Scientist: The target is a DUF6950 family protein from an unclassified Sphingobium.

Target sequence: MKLERKATWVENLSIYLANVADQRFEWGKSDCALFAAGAVEAVTGTDLAANFRGQYSSWREAARWLRANDFRSFEEAVSSKLGDPVHPAQAGRGDIVMRRSGNGNILGVCVGKHCWFLGDETIGYDAEYQPITQPTLISYPTLQCDFAWTIGSLYAAS

Starting binder: SAREEFEEILEDLGAPEDKKEELIRLLRKYEKAGGKSPEVFRELTELASQMPFGIPMSNEEIEELLRELVKLLKMIEEGGDDDEQ

Folding the sequences together gives this model.
Amino acid sequence: MKLERKATWVENLSIYLANVADQRFEWGKSDCALFAAGAVEAVTGTDLAANFRGQYSSWREAARWLRANDFRSFEEAVSSKLGDPVHPAQAGRGDIVMRRSGNGNILGVCVGKHCWFLGDETIGYDAEYQPITQPTLISYPTLQCDFAWTIGSLYAAS
Amino acid sequence: SAREEFEEILEDLGAPEDKKEELIRLLRKYEKAGGKSPEVFRELTELASQMPFGIPMSNEEIEELLRELVKLLKMIEEGGDDDEQ
């Protein structure tokens, strides 16, 4: 699929990221795939999430959705929407990244040397010394990510 | 059945056939530790990171998954899969 960035993509992306910075993770409503899809929509005007938004409400349902759609991995599903991945060294602002972790593979949005991911921050502790958290975007170095997908071109390609 | 549910969970994880034996071994080790071994928990999450789906999960989701898998494995080993009707 070929995507093309809007002339206003820089401002659109900044507004998007500010608007979702405190968004709580919810399967099928506000998960990392929907976070990435929202960024792509801000940059290009194209909603790539139409066929999966609201189609699952747990990790098992998300996995079953992938299998029902004949994807062998989350990376393959992302690549079906965004094309072949590239090395993160090729990622720039507005591109999509994925990082592997012990808790799974997570999509993020590149903003230059760093990428934003959905996450939480500790804002205090309760009386039982359990962390009190709130949702926030978490920064991670672009060059430490595992995959990237370039999103469109500002210049009309030949 | 317990066996069918166990296999469905492994399929949802995208566990390759060659990783299933290691997963079962680690689940038994985790059960022997009473479900409270940070070392075995890390081994299990490292194994999961090698699986092709790699669906992100919170630590709480992983712990619940491990408890369910241990429960199912015990049911398979103790009574066989008798509740198919």

Colleague: Every structure and outcome here is predicted, not measured.

Scientist: Do the binder mutations E to D at position 8 and P to G at 56 improve predicted binding?

Colleague: Yes, and this becomes the incumbent. Loop residue 56 gives up packing against target W27 for a backbone hydrogen bond with target N105, perhaps helped by glycine's flexibility and free NH. D8 remains peripheral, though neither mutation is tested alone.

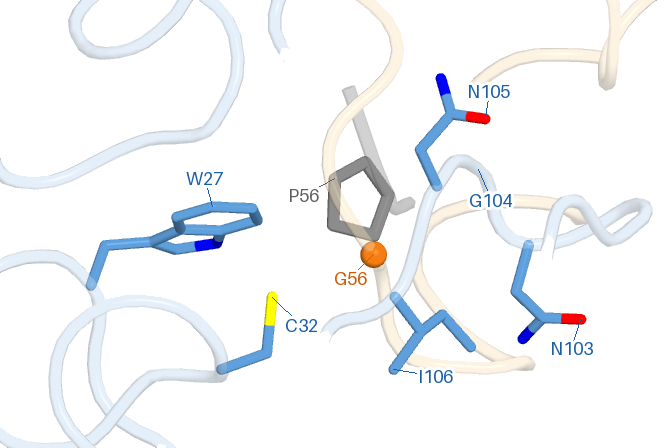
P to G at 56 near target W27 and N105, with the old side chain gray, the new orange and target residues blue. Here and below, any dashes link polar atoms that lie close in one sampled model; the text follows the consensus of the predictions, so the two can differ.

Scientist: If I introduce R to E at 42 and P to D at 52, does predicted binding go down?

Colleague: Yes, it drops, so the incumbent stays. Loop residue 52 keeps its backbone bond to target F74 but stops packing against target S73. Proline may also have usefully stiffened the loop. Position 42 has no stable contact either way.

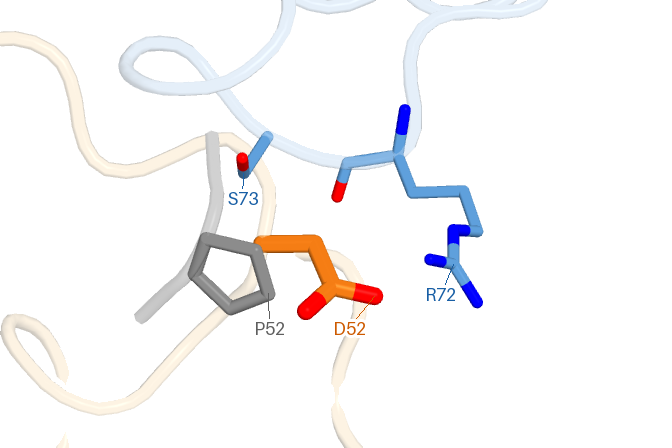
P to D at 52 beside target R72 and S73.

Scientist: Do F to L at 53 and N to V at 59 push modelled affinity up or down?

Colleague: Down, so neither is kept. The binder's F53 lies among target A63, L66, R67, F71, R72 and S73, and the smaller leucine misses A63 and F71. Binder V59 also cannot make asparagine's hydrogen bond to target N103. Either loss could matter.

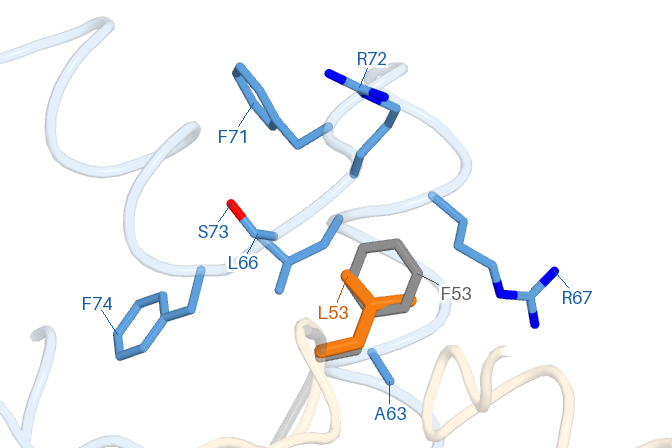
F to L at 53 among target A63, L66, R67 and F71.

Scientist: Do G to F at 54 and I to V at 62 make a better predicted binder?

Colleague: Yes, giving a new incumbent. Loop residue 54 retains its backbone bonding to target N105 and adds a ring against target N103 and G104, plausibly the gain. In helix 4, valine touches target N103 as isoleucine did.

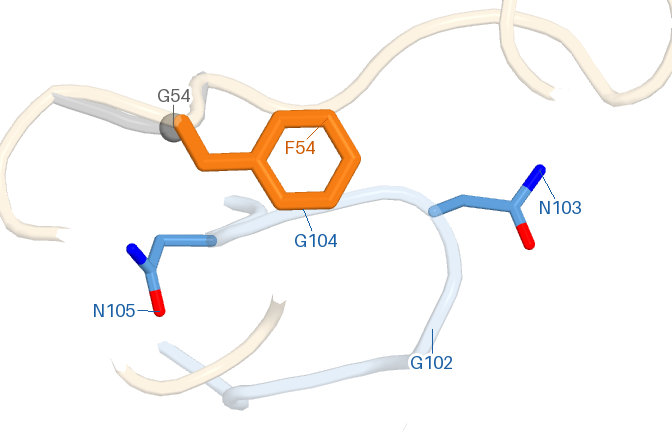
G to F at 54 beside target N103, G104 and N105.

Scientist: With I to Y at 9 and E to Y at 11, does predicted binding fall?

Colleague: No, it holds about steady, and the incumbent stands. In helix 1, Y9 adds target R60 to its contact with target W59, while Y11 meets target R67 as glutamate did. Binder D12 loses its salt bridge to R67, possibly cancelling any benefit.

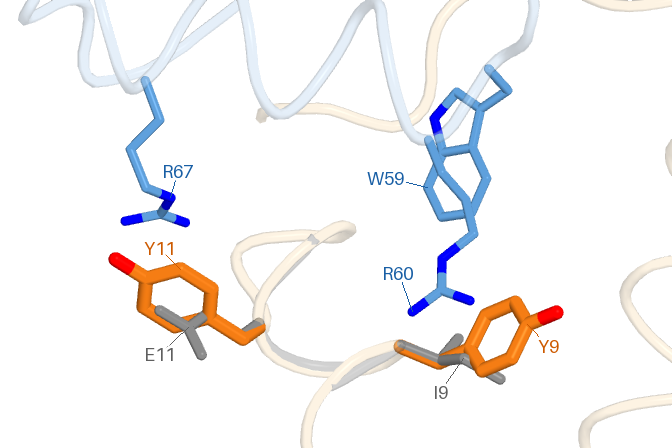
I to Y at 9 and E to Y at 11 near target W59, R60 and R67.

Scientist: Which way do D to Q at 8 and F to W at 53 move expected affinity?

Colleague: Sharply down, and both are discarded. Binder Q8 only grazes the target. Tryptophan keeps most of phenylalanine's neighbours but loses target F71. It may fit poorly, though the contacts hardly explain so large a drop.

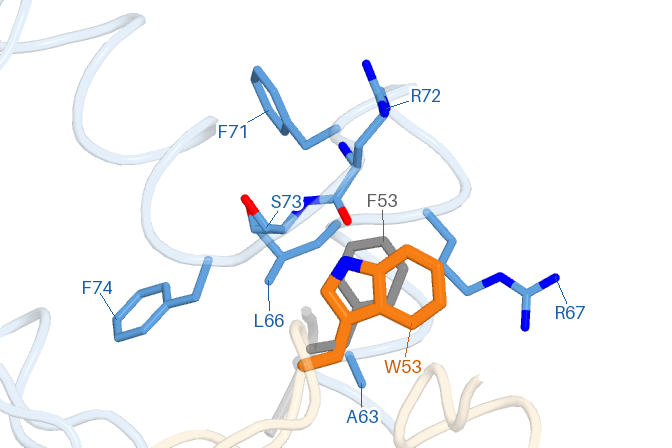
F to W at 53 among target L66, R67 and F71.

Scientist: Do E to K at 5 and S to P at 58 improve the predicted binding?

Colleague: Yes, and both enter the incumbent. Loop residue 58 barely reached target N103 as serine, whereas proline rests against target F25, a suitable nonpolar partner. Position 5, in helix 1, loses its salt bridge to target R60, which therefore seems dispensable.

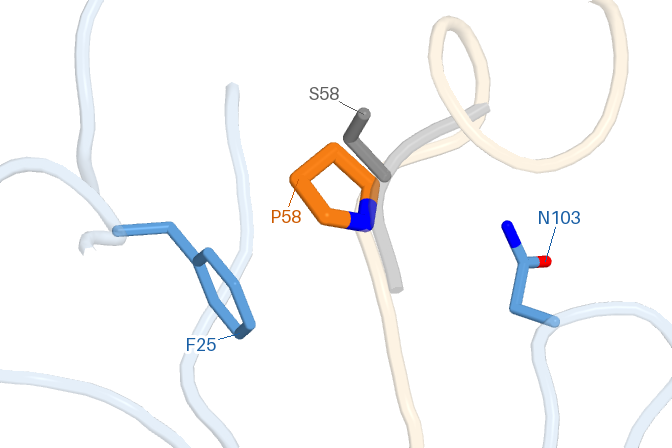
S to P at 58 with target F25 and N103.

Scientist: If I add E to A at 4 and E to L at 11, does modelled binding weaken?

Colleague: No, it is much the same, so we keep the incumbent. Position 4 makes no lasting contact. Binder L11 adds packing on target R67 and preserves the backbone hydrogen bond, which may explain why glutamate, tyrosine and leucine are all tolerated.

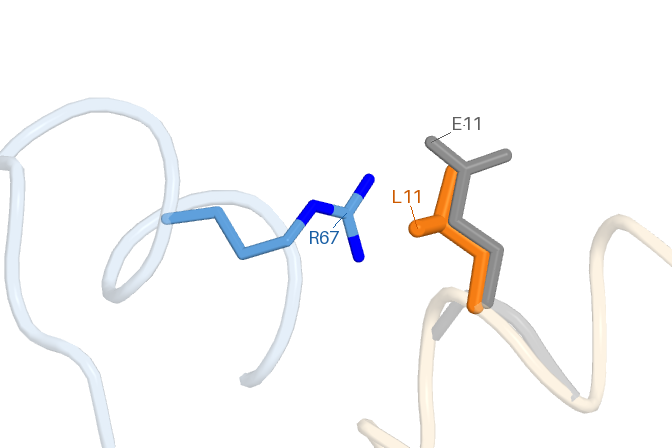
E to L at 11 beside target R67.

Scientist: How does predicted affinity respond to T to H at 45, F to Y at 53, P to Y at 58 and E to M at 61?

Colleague: It falls, and the incumbent remains. Binder Y53 hydrogen-bonds to target F71's backbone instead of packing against that residue. Binder M61 gains target F25 but forfeits the hydrogen bond to target W27. Binder H45 shifts from target G102 to R100 and S101, and binder Y58 reaches further, to target G119 and D120. No single mutation can be blamed.

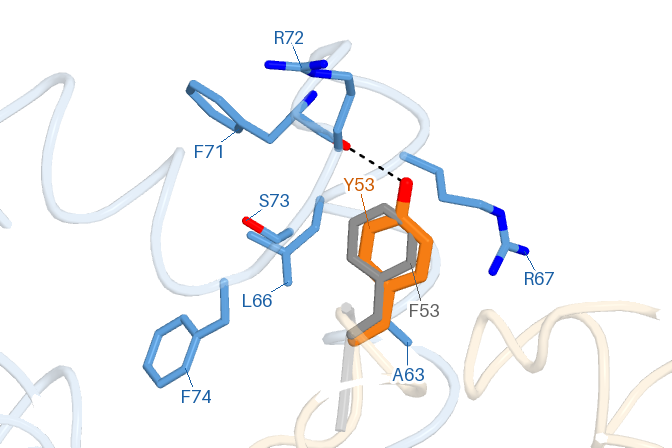
F to Y at 53 among target R67, F71 and R72.

Scientist: Do E to A at 31, L to I at 44, T to Q at 45 and M to F at 51 give a better predicted binder?

Colleague: Yes, and all join the incumbent. In helix 3, threonine 45 only packed against target G102. The longer glutamine also hydrogen-bonds to G102's backbone and to target N103. Loop residue F51 gains a backbone bond to target N105, while positions 31 and 44 make no steady contact. The new bonds probably help, but the credit cannot be divided.

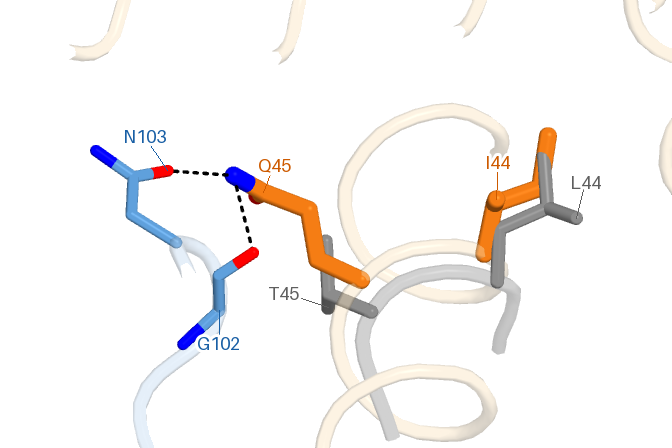
T to Q at 45 and L to I at 44, with target G102 and N103.

Scientist: If I try Q to D at 45 and I to F at 55, does predicted binding decline?

Colleague: Yes, so both are dropped. The shorter aspartate loses glutamine's hydrogen bonds. In the loop, F55 adds target W59 and A63 to isoleucine's partners W27, A62, L66 and F74, but binder F53 loses target F71, perhaps through crowding.

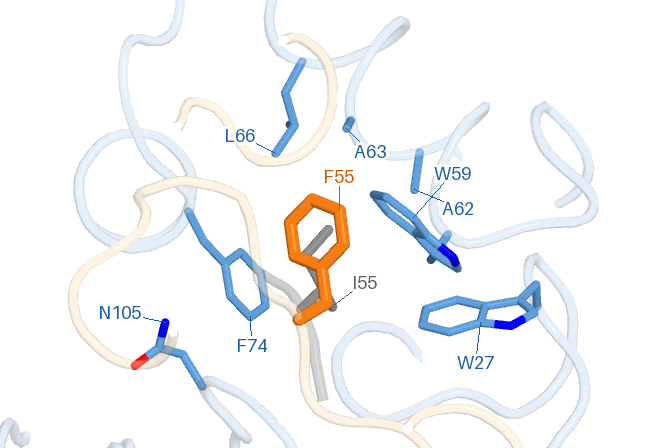
I to F at 55 among target W27, W59, A62, A63, L66 and F74.

Scientist: Do F to Y at 54 and N to Q at 59 raise or lower computed affinity?

Colleague: Neither, it seems, leaving the incumbent in place. Binder Y54 keeps phenylalanine's contacts and hydrogen-bonds to target G102's backbone, while binder Q59 bonds to target N103. Binder E11 and D12 lose backbone bonds to target R67, which may offset this.

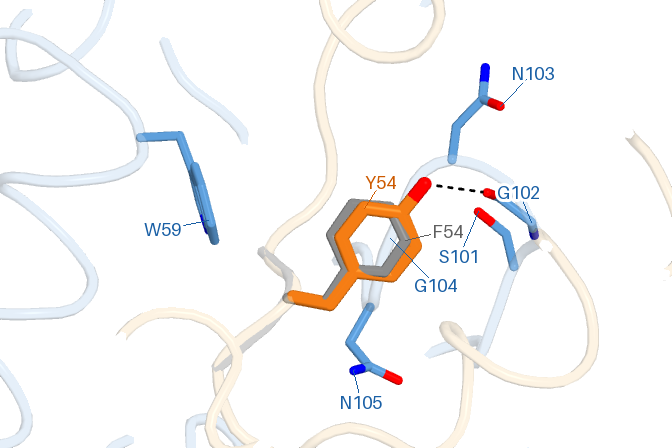
F to Y at 54 beside target G102, N103, G104 and N105.

Scientist: Do Q to V at 45 and F to V at 53 improve expected binding?

Colleague: No, it is far worse, and neither is kept. Binder V53 reaches only target L66, abandoning most of the ring's site, and binder V45 cannot make glutamine's hydrogen bonds. Both losses probably contribute.

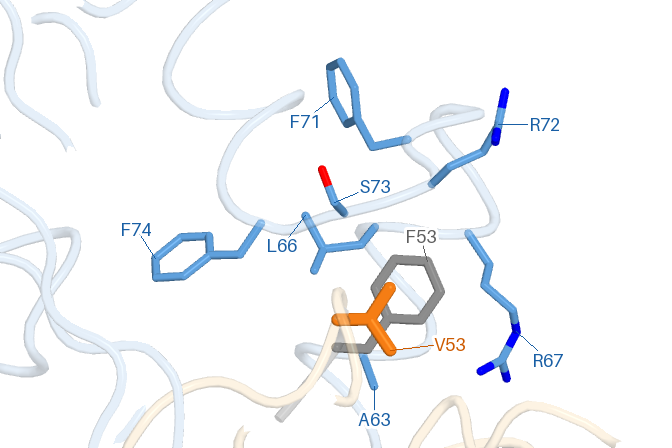
F to V at 53 near target A63, L66, R67 and F71.

Scientist: With S to P at 49 and G to M at 56, does predicted binding drop?

Colleague: Yes, and the incumbent holds. Binder P49, in helix 3, adds a backbone bond to target R100, and binder M56 gains packing against target F25 and I106. However, binder Q45 and F51 lose their hydrogen bonds, suggesting that the segment shifts unfavorably.

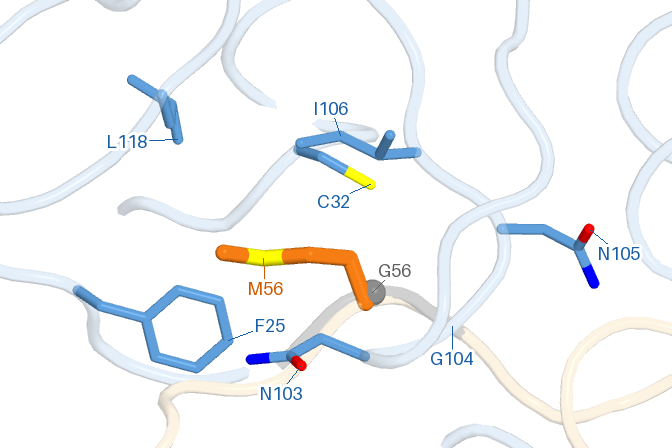
G to M at 56 near target F25, N105 and I106.

Scientist: Where do I to T at 9, Q to M at 45, F to T at 51 and E to L at 61 take modelled affinity?

Colleague: Far down, so none is kept. Binder M45 loses the hydrogen bonds to target G102 and N103, and binder L61 trades its bond to target W27 for packing on F25. Binder T9 gains a bond to target R60, and binder T51 retains its backbone bond. The lost polar contacts are plausible causes, though none is isolated.

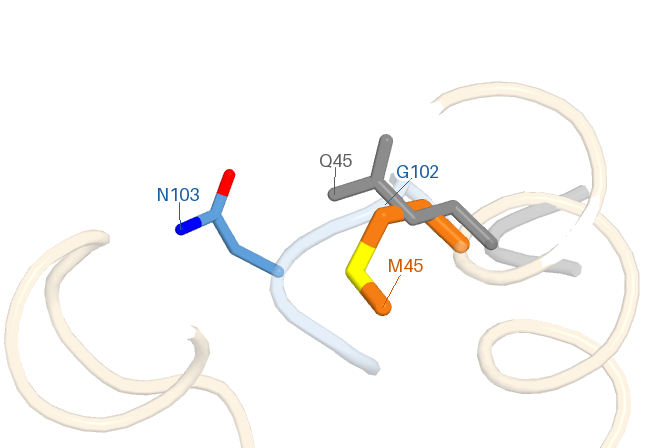
Q to M at 45 beside target G102 and N103.

Scientist: Which design comes out best?

Colleague: The incumbent from trial 10, predicted to be far better than the start, with a confidently modelled interface.

Final binder: SAREKFEDILEDLGAPEDKKEELIRLLRKYAKAGGKSPEVFREIQELASQFPFFIGMPNEEVEELLRELVKLLKMIEEGGDDDEQ

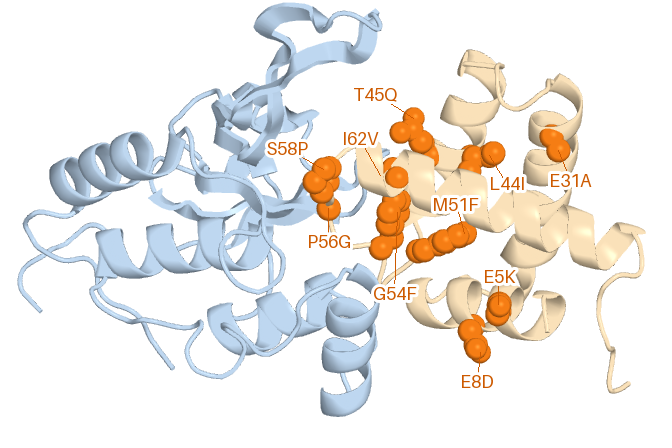
The final complex, with the target pale blue, the binder pale orange and side chains that differ from the start as orange spheres.

Scientist: What does this target want from a binder?

Colleague: The predictions favor a binder loop whose backbone bonds to target F74, N103 and N105. Within it, they favor P52, F53 against target L66, R67 and F71, an aromatic ring at 54, I55, G56, and P58 against target F25. Around it, they favor Q45 bonding to target G102 and N103, and E61 bonding to target W27. Binder I9, L13, M57 and L65 cover target W59, and binder D12 pairs with target R60, R64 and R67, although those roles are little tested. Position 11 is tolerant.

The predictions argue against replacing F53, removing the hydrogen bonds at 45 or 61, and enlarging 55 or 56, with the caution that every such mutation came alongside others.